# Side-chain changes in a minibinder against a Rhodobacter L,D-TPase domain protein

The target was an L,D-TPase catalytic domain-containing protein from an unclassified Rhodobacter.

Target sequence: MTVMRLTTWLMSVVLVVGLTGCLDWASETDRGDPITSVEVFKKNRKMRLMAGTKVVREFEIALGFSPRGHKAVEGDGRTPEGRYYITHRQPLSRFHLSLGISYPNAKDKAVARAMGKDPGGEIFIHGRNKYRSKNYGDWTEGCIAVTDRDMDYIFVAVTPKTPIIIHP

Starting binder sequence: DEDDRLDAIRFTLSLMYDYFRRNGGSADALRAALERAVAEHHRRNDTSRFHREVLAEIVEAIVEQYEAYRRRAARQ

The two are predicted to dock like this:
């Protein structure tokens, strides 16, 4: 009789532990899932923070003043296209907060060099989109602009070395 | 309004960073000074939990920037 009582108690403990384990796993994945990549969709003016394949957040963005096509030279007003990574955080930016993007890569440099031109640089995700109550469209020199509130979230959520994929 | 207060404290932190760049000091001393300024800001303002997290990350990023600056200066 003592063995049956111990067995029944152990089964109850296992069930409780199993439910607690499932709950802990679900809570862990929902408690600010680590961002593994940033996806930018230039055509739709959207940026997504990704945890694996899960979309954690989506933002409205503004692009460079010449928003179509890949950035090739300094001053062209184009936002880069392709695979890059977040390089560093700039907490004291005049555009609120900023995250550096690894433009130009080796290919970008080679293309610009073949043209006898400077590929440019200093491409960031930053705040100060919507100086007023209205969206003024694409206004940067090639950076990706979001609102200050959206940038506050992005600055906390996204770390250096995070991949960023910029789609046309 | 809370966004304006965030801008104001960021400006204060930028002045502290510039002071350390010009006058020297350890990264630990800079961090301590920044953390004191942020703690005072939180006391004077009912800073939301989210903006407390933002300011914590701003302090870390400033210290990282200062450490990088010092490494470059030491190699000159």
């Amino acid at each position: 009789m003592t063995v049956m009582r111990l067995t029944t108690w152990l089964m109850s403990v296992v069930l409780v532990v199993g439910l607690t384990g499932c709950l802990d796993w679900a809570s862990e994945t929902d408690r600010g899932d680590p961002i593994t990549s940033v996806e930018v969709f230039k055509k739709n003016r959207k940026m997504r923070l990704m945890a694996g394949t899960k979309v954690v957040r989506e933002f409205e963005i503004a692009l460079g003043f010449s928003p179509r096509g890949h950035k090739a030279v300094e001053g062209d007003g184009r936002t880069p296209e392709g695979r890059y990574y977040i390089t560093h955080r700039q907490p004291l930016s005049r555009f609120h907060l900023s995250l550096g993007i690894s433009y130009p890569n080796a290919k970008d440099k080679a293309v610009a060099r073949a043209m006898g031109k400077d590929p440019g640089g200093e491409i960031f995700i930053h705040g100060r989109n919507k100086y007023r109550s209205k969206n003024y469209g694409d206004w940067t020199e090639g950076c990706i602009a979001v609102t200050d509130r959206d940038m506050d979230y992005i600055f906390v959520a996204v770390t250096p070395k995070t991949p960023i994929i910029i789609h046309p | 309004d809370e966004d304006d207060r965030l801008d104001a404290i960021r400006f204060t932190l930028s002045l502290m960073y510039d002071y350390f760049r010009r006058n020297g000091g350890s990264a630990d001393a800079l961090r301590a000074a920044l953390e004191r300024a942020v703690a005072e800001h939180h006391r004077r303002n009912d800073t939301s939990r989210f903006h407390r997290e933002v300011l914590a990350e701003i302090v870390e990023a400033i210290v990282e920037q200062y450490e990088a600056y010092r490494r470059r200066a030491a190699r000159q």

All structures and binding effects described here were predicted by computation, and none was measured.

## D7S+R10Y+A32E+E57A

The D7S+R10Y+A32E+E57A design was predicted to bind more loosely than the incumbent, at this point the starting binder. Binder R10 had hydrogen-bonded to the backbone of target P91, S93 and H96, whereas tyrosine only rested against H96. S7 and A57 gave up salt bridges to target R128 and R89, respectively, and position 32 remained away from the interface. The binder shifted on the target, plausibly because several polar anchors went at once.

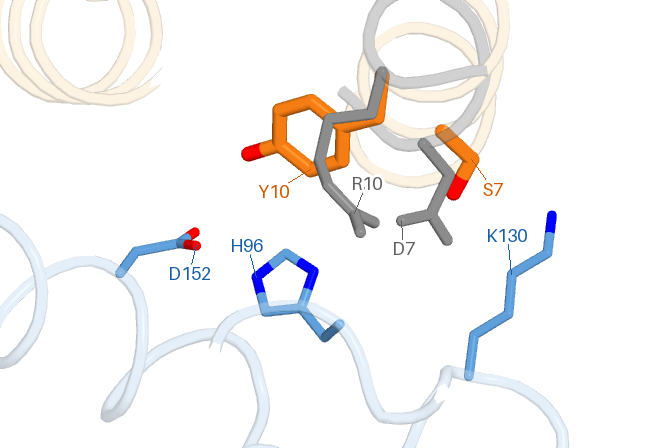
R10Y and D7S near target H96, K130 and D152, with the old binder superimposed on the new pose, old side chains gray, new ones orange and target residues blue. The close-ups each come from a single predicted structure, whose polar contacts are dashed; only those that persist from model to model count as bonds in the text.

## D3Q+R10T+F50Y+E60M

The D3Q+R10T+F50Y+E60M variant bound far less tightly than the incumbent in the prediction. No reliable arrangement of the complex emerged, leaving only the old contacts to interpret. Binder D3 had paired with target R149, F50 had lain against target D152 and Y153, and E60 had been peripheral. Losing the charges at positions 3 and 10, or adding a hydroxyl to a packed ring, could have contributed.

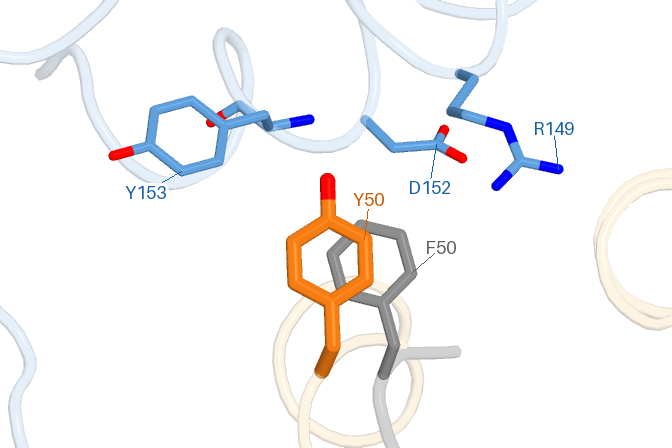
F50Y beside target R149, D152 and Y153.

## A61Q+I62L

With A61Q+I62L in place, predicted binding was far weaker than for the incumbent. In the binder's third helix, A61 had fitted against target R89, P91 and F155; glutamine kept R89 and P91 but lost F155. L62 met target P91 and L92 as isoleucine had. In the first helix, binder D7 and R10 also lost contacts, suggesting that the altered shapes disturbed the seating of both helices.

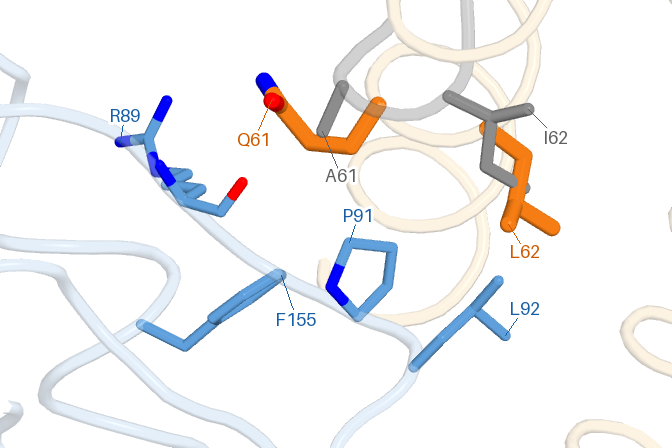
A61Q and I62L among target R89, P91, L92 and F155.

## D3T+E57R+I58K+A61L

The changes D3T+E57R+I58K+A61L gave a binder expected to be much looser than the incumbent, and it could not be placed with confidence. Arginine replaced the glutamate that had paired with target R89, inviting repulsion. Lysine brought a charge to where binder I58 had touched the nonpolar target residues P91 and L97. Either may have been costly, alongside the lost acid at position 3 and the added bulk at 61.

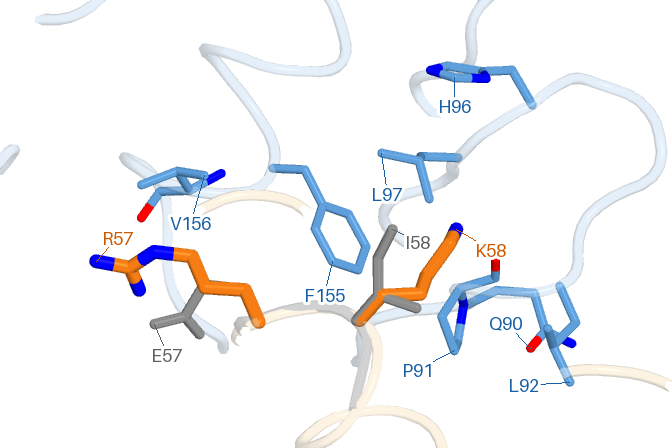
I58K and E57R, superimposed on the earlier pose, with target Q90, P91, L92, H96, L97, F155 and V156.

## D3E+D7K+R10E+A61L

The D3E+D7K+R10E+A61L variant was computed to hold the target far less tightly than the incumbent. Its position was uncertain, but the old contacts suggested a mismatch. Binder D7, formerly paired with target R128, became positive, and glutamate at position 10 could not donate arginine's hydrogen bonds to the target backbone. Leucine again enlarged the closely packed position 61.

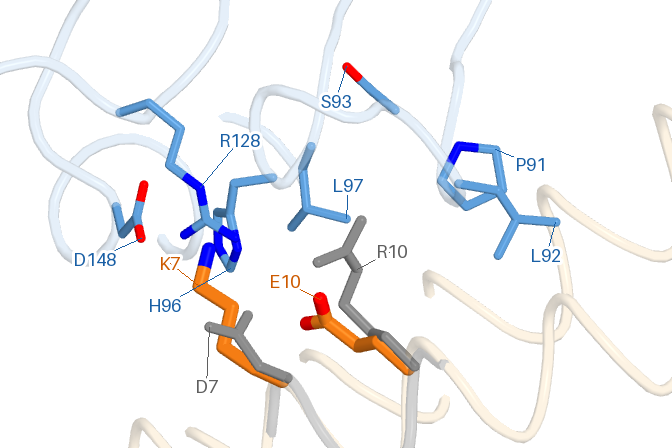
R10E and D7K, superimposed on the earlier pose, with target P91, L92, S93, H96, L97, R128 and D148.

## D7S+F50Y+I58L+E60K

With D7S+F50Y+I58L+E60K, modelled binding fell far below the incumbent's, and the new contacts could not be assigned. The changes removed the acid facing target R128, put a lysine near target R89 and reshaped the binder's nonpolar contacts at 50 and 58. The effects of charge and shape could not be separated.

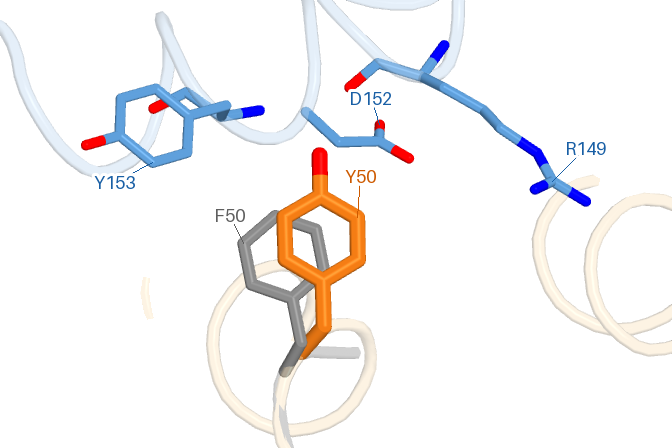
F50Y, superimposed on the earlier pose, with target R149, D152 and Y153.

## D3F+I58L

The D3F+I58L design was predicted to be far looser than the incumbent. Binder F3 lay against target D148 in place of the former salt bridge to R149. L58 retained target P91 but lost L97, and binder A61 came away from target R89 and F155. Leucine and isoleucine differ in branching rather than size, so shape may have mattered at 58, although the lost salt bridge offered another explanation.

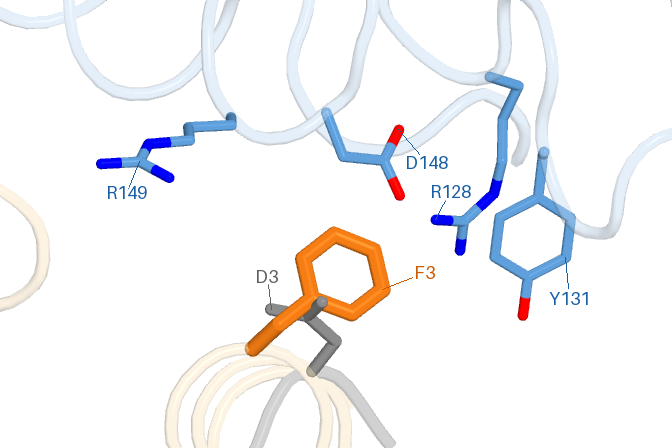
D3F near target R128, Y131, D148 and R149.

## E53R+V54L

The E53R+V54L variant was predicted to bind more tightly than the incumbent and replaced it. Binder L54 kept valine's contacts with target D152 and V156 and also reached F155. R53 settled against V156, which glutamate had only grazed, despite approaching the like charge of target R31. Binder F50 gained V156 too. Fuller coverage of this nonpolar patch apparently outweighed losses in the first helix, including the salt bridge from binder D7 to target R128.

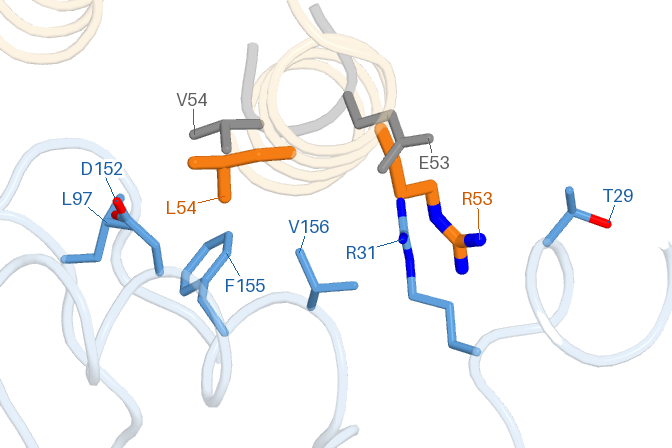
V54L and E53R with target T29, R31, L97, D152, F155 and V156.

## D4E+E60I

With D4E+E60I added, computed binding was about the same as for the new incumbent, and neither change was kept. Binder D4 had only brushed target K130, and E4 made no lasting contact. Position 60 skimmed target R89 whether acidic or nonpolar, consistent with a minor role at the rim.

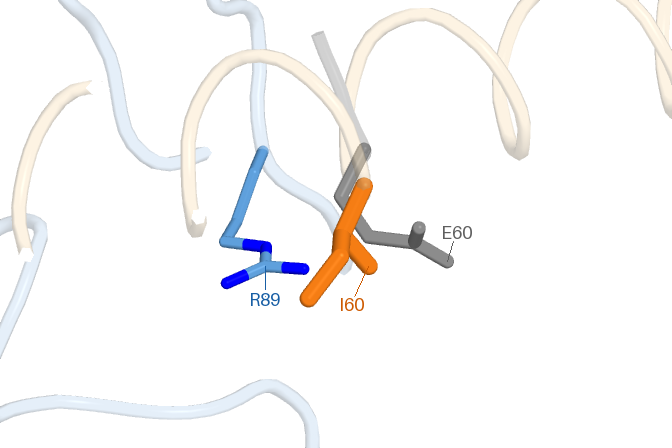
E60I beside target R89.

## R10I+E57Q

The R10I+E57Q design was predicted to be on par with the incumbent, which stayed. Isoleucine gave up binder R10's hydrogen bonds to target P91 and H96, and Q57 replaced the salt bridge to target R89 with a hydrogen bond. Meanwhile binder D3 and D7 gained contacts with target R149. Either these compensated, or the lost interactions had contributed less than their appearance suggested.

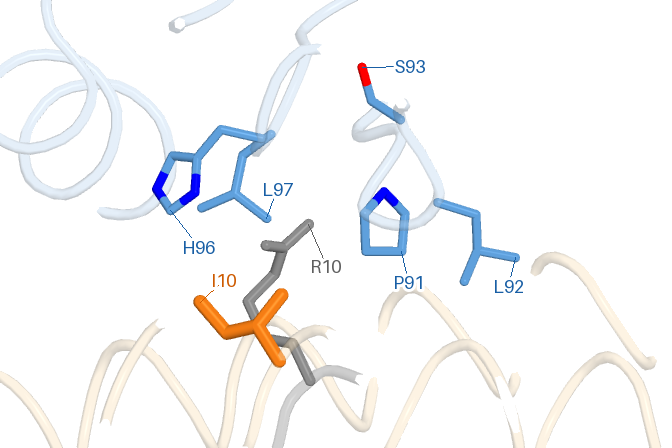
R10I with target P91, L92, S93, H96 and L97.

## R53Y+L54Y+E57D+I62W

The R53Y+L54Y+E57D+I62W variant was expected to bind far less tightly than the incumbent, and no dependable complex was obtained. Large rings replaced binder side chains already fitted against target V156, F155, P91 and L92, which may have caused crowding. Aspartate also shortened the reach of position 57 toward target R89.

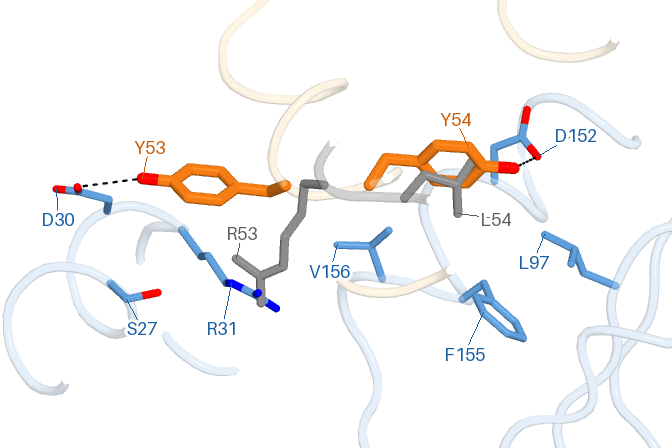
L54Y and R53Y with target S27, D30, R31, L97, D152, F155 and V156.

## L6I+E60D

With L6I+E60D in place, predicted binding roughly matched the incumbent's, and the changes were dropped. Binder position 6 lost only glancing contact with target H96 and D152, while D60 stayed at the edge of target R89. These conservative replacements seemed to have little to disturb.

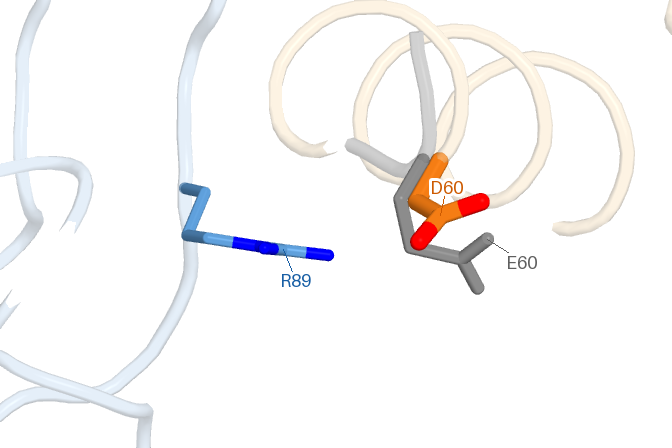
E60D beside target R89.

## F50L+R53E+L54M+Q65N

The changes F50L+R53E+L54M+Q65N gave a binder modelled as far looser than the incumbent. Binder L50 lost the ring's packing against target D152, Y153 and V156, M54 no longer reached target F155, and N65 remained marginal. E53 formed a salt bridge with target R31, though binder D3 and E64 lost theirs. The new charge pair apparently could not make up for the poorer fit.

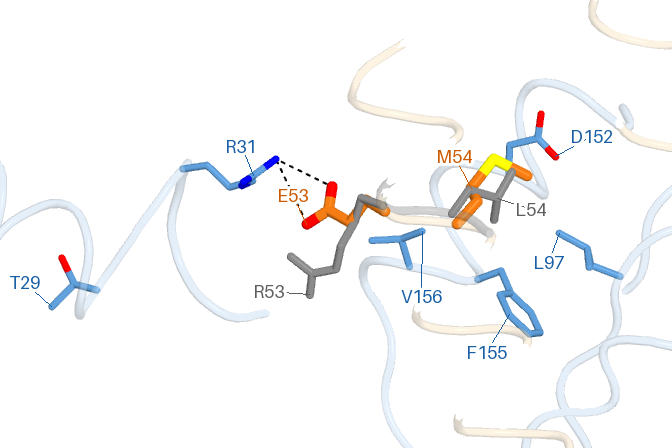
L54M and R53E with target T29, R31, L97, D152, F155 and V156.

## Y17F+L54S+E57D+A61N

The Y17F+L54S+E57D+A61N variant was computed to bind much less tightly than the incumbent and had no trustworthy placement. Serine removed most of the side chain with which binder L54 covered target F155 and V156, and asparagine put a larger, polar group at 61. Both were plausible liabilities, but neither was tested apart from the shortened acid at 57 and the lost hydroxyl at 17.

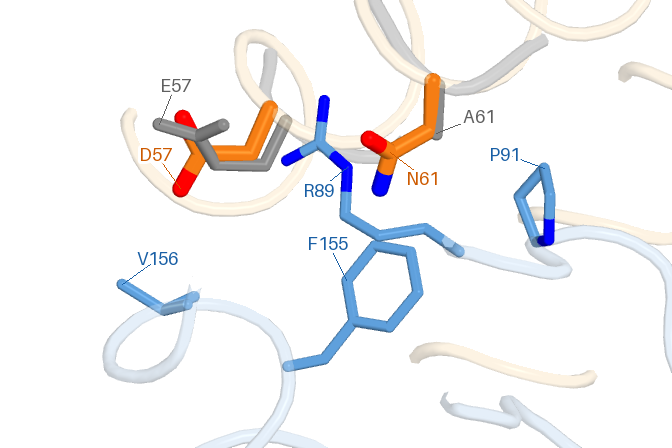
A61N and E57D, superimposed on the earlier pose, with target R89, P91, F155 and V156.

## D4E+S14A+E57V+Q65M

With D4E+S14A+E57V+Q65M in place, predicted binding was stronger than for the incumbent, and all four changes were carried forward. Binder V57 lay against target R89 and F155, giving up glutamate's salt bridge. M65 reached target L92, A14 kept serine's contact with that leucine, and E4 made no stable contact. A more nonpolar face probably suited these surfaces, even though binder D3 lost its salt bridge and A61 some packing. No single change could be credited.

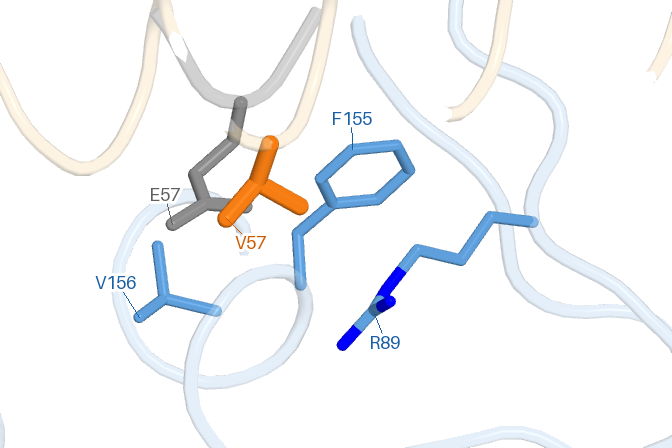
E57V with target R89, F155 and V156.

## D28A+E60D

The D28A+E60D design was predicted to be about level with the incumbent and was not adopted. Neither binder position held a steady contact before or after. The binder nevertheless shifted, bringing its F50 against target W25 and its R49 away from target R31, a movement that contacts at the changed positions did not explain.

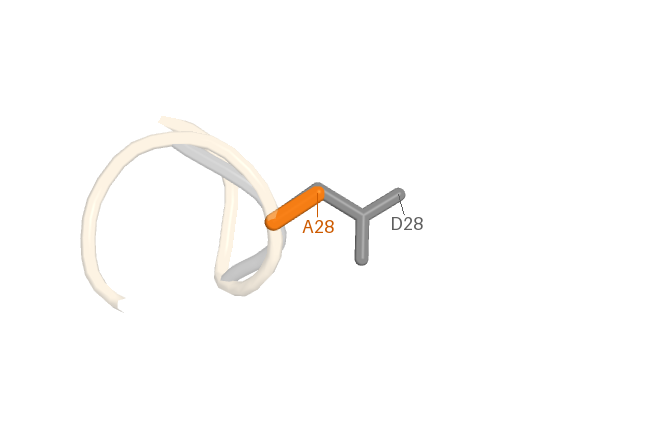
D28A, with the old binder superimposed on the new pose and no target residue close enough to draw.

## The final design and the target's preferences

The best design carried E53R+V54L and D4E+S14A+E57V+Q65M. It was predicted to bind more tightly than the starting binder, with a confidently modelled interface.

Final binder sequence: DEDERLDAIRFTLALMYDYFRRNGGSADALRAALERAVAEHHRRNDTSRFHRRLLAVIVEAIVEMYEAYRRRAARQ

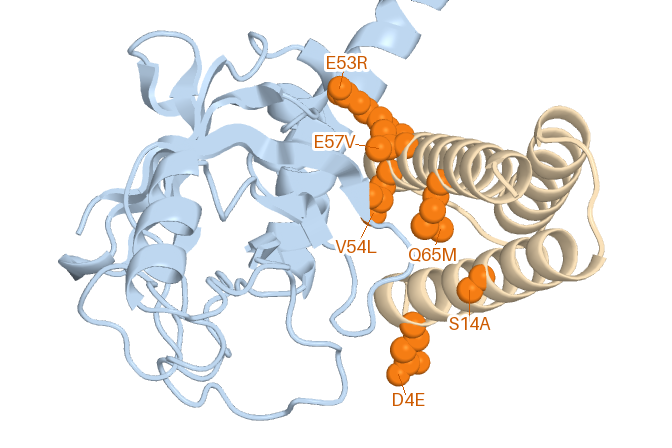
The whole final complex, with the target pale blue, the binder pale orange and side chains that differ from the start as orange spheres.

The predictions favored a closely fitted, largely nonpolar face on the binder's third helix. F50, L54, V57 and I58 covered the target surface formed by D152, Y153, F155, V156 and L97. At its edge, binder R53 rested on V156 and hydrogen-bonded to the backbone of target T29. Binder A61, I62 and M65, with A14 and Y17 from the first helix, gathered around target P91 and L92.

The favored side chains were phenylalanine at 50, leucine at 54, isoleucine at 58 and 62, and a small alanine at 61, with nonpolar residues at 14, 57 and 65 favored as a group. Every design that replaced F50, I58, A61 or I62 had far weaker predicted binding, although each carried other changes. The same was true of binder D3, but its replacements always accompanied changes at those core positions, and the final design did without its salt bridge.

Polar contacts appeared more negotiable. Both improvements gave up salt bridges, binder R10 could become isoleucine alongside E57Q, and peripheral positions 4, 6, 28 and 60 accepted changes with little effect. The predictions argued against enlarging position 61, crowding the third helix with aromatic rings, placing charged or small polar groups in its nonpolar center, and sacrificing packing for a charge pair.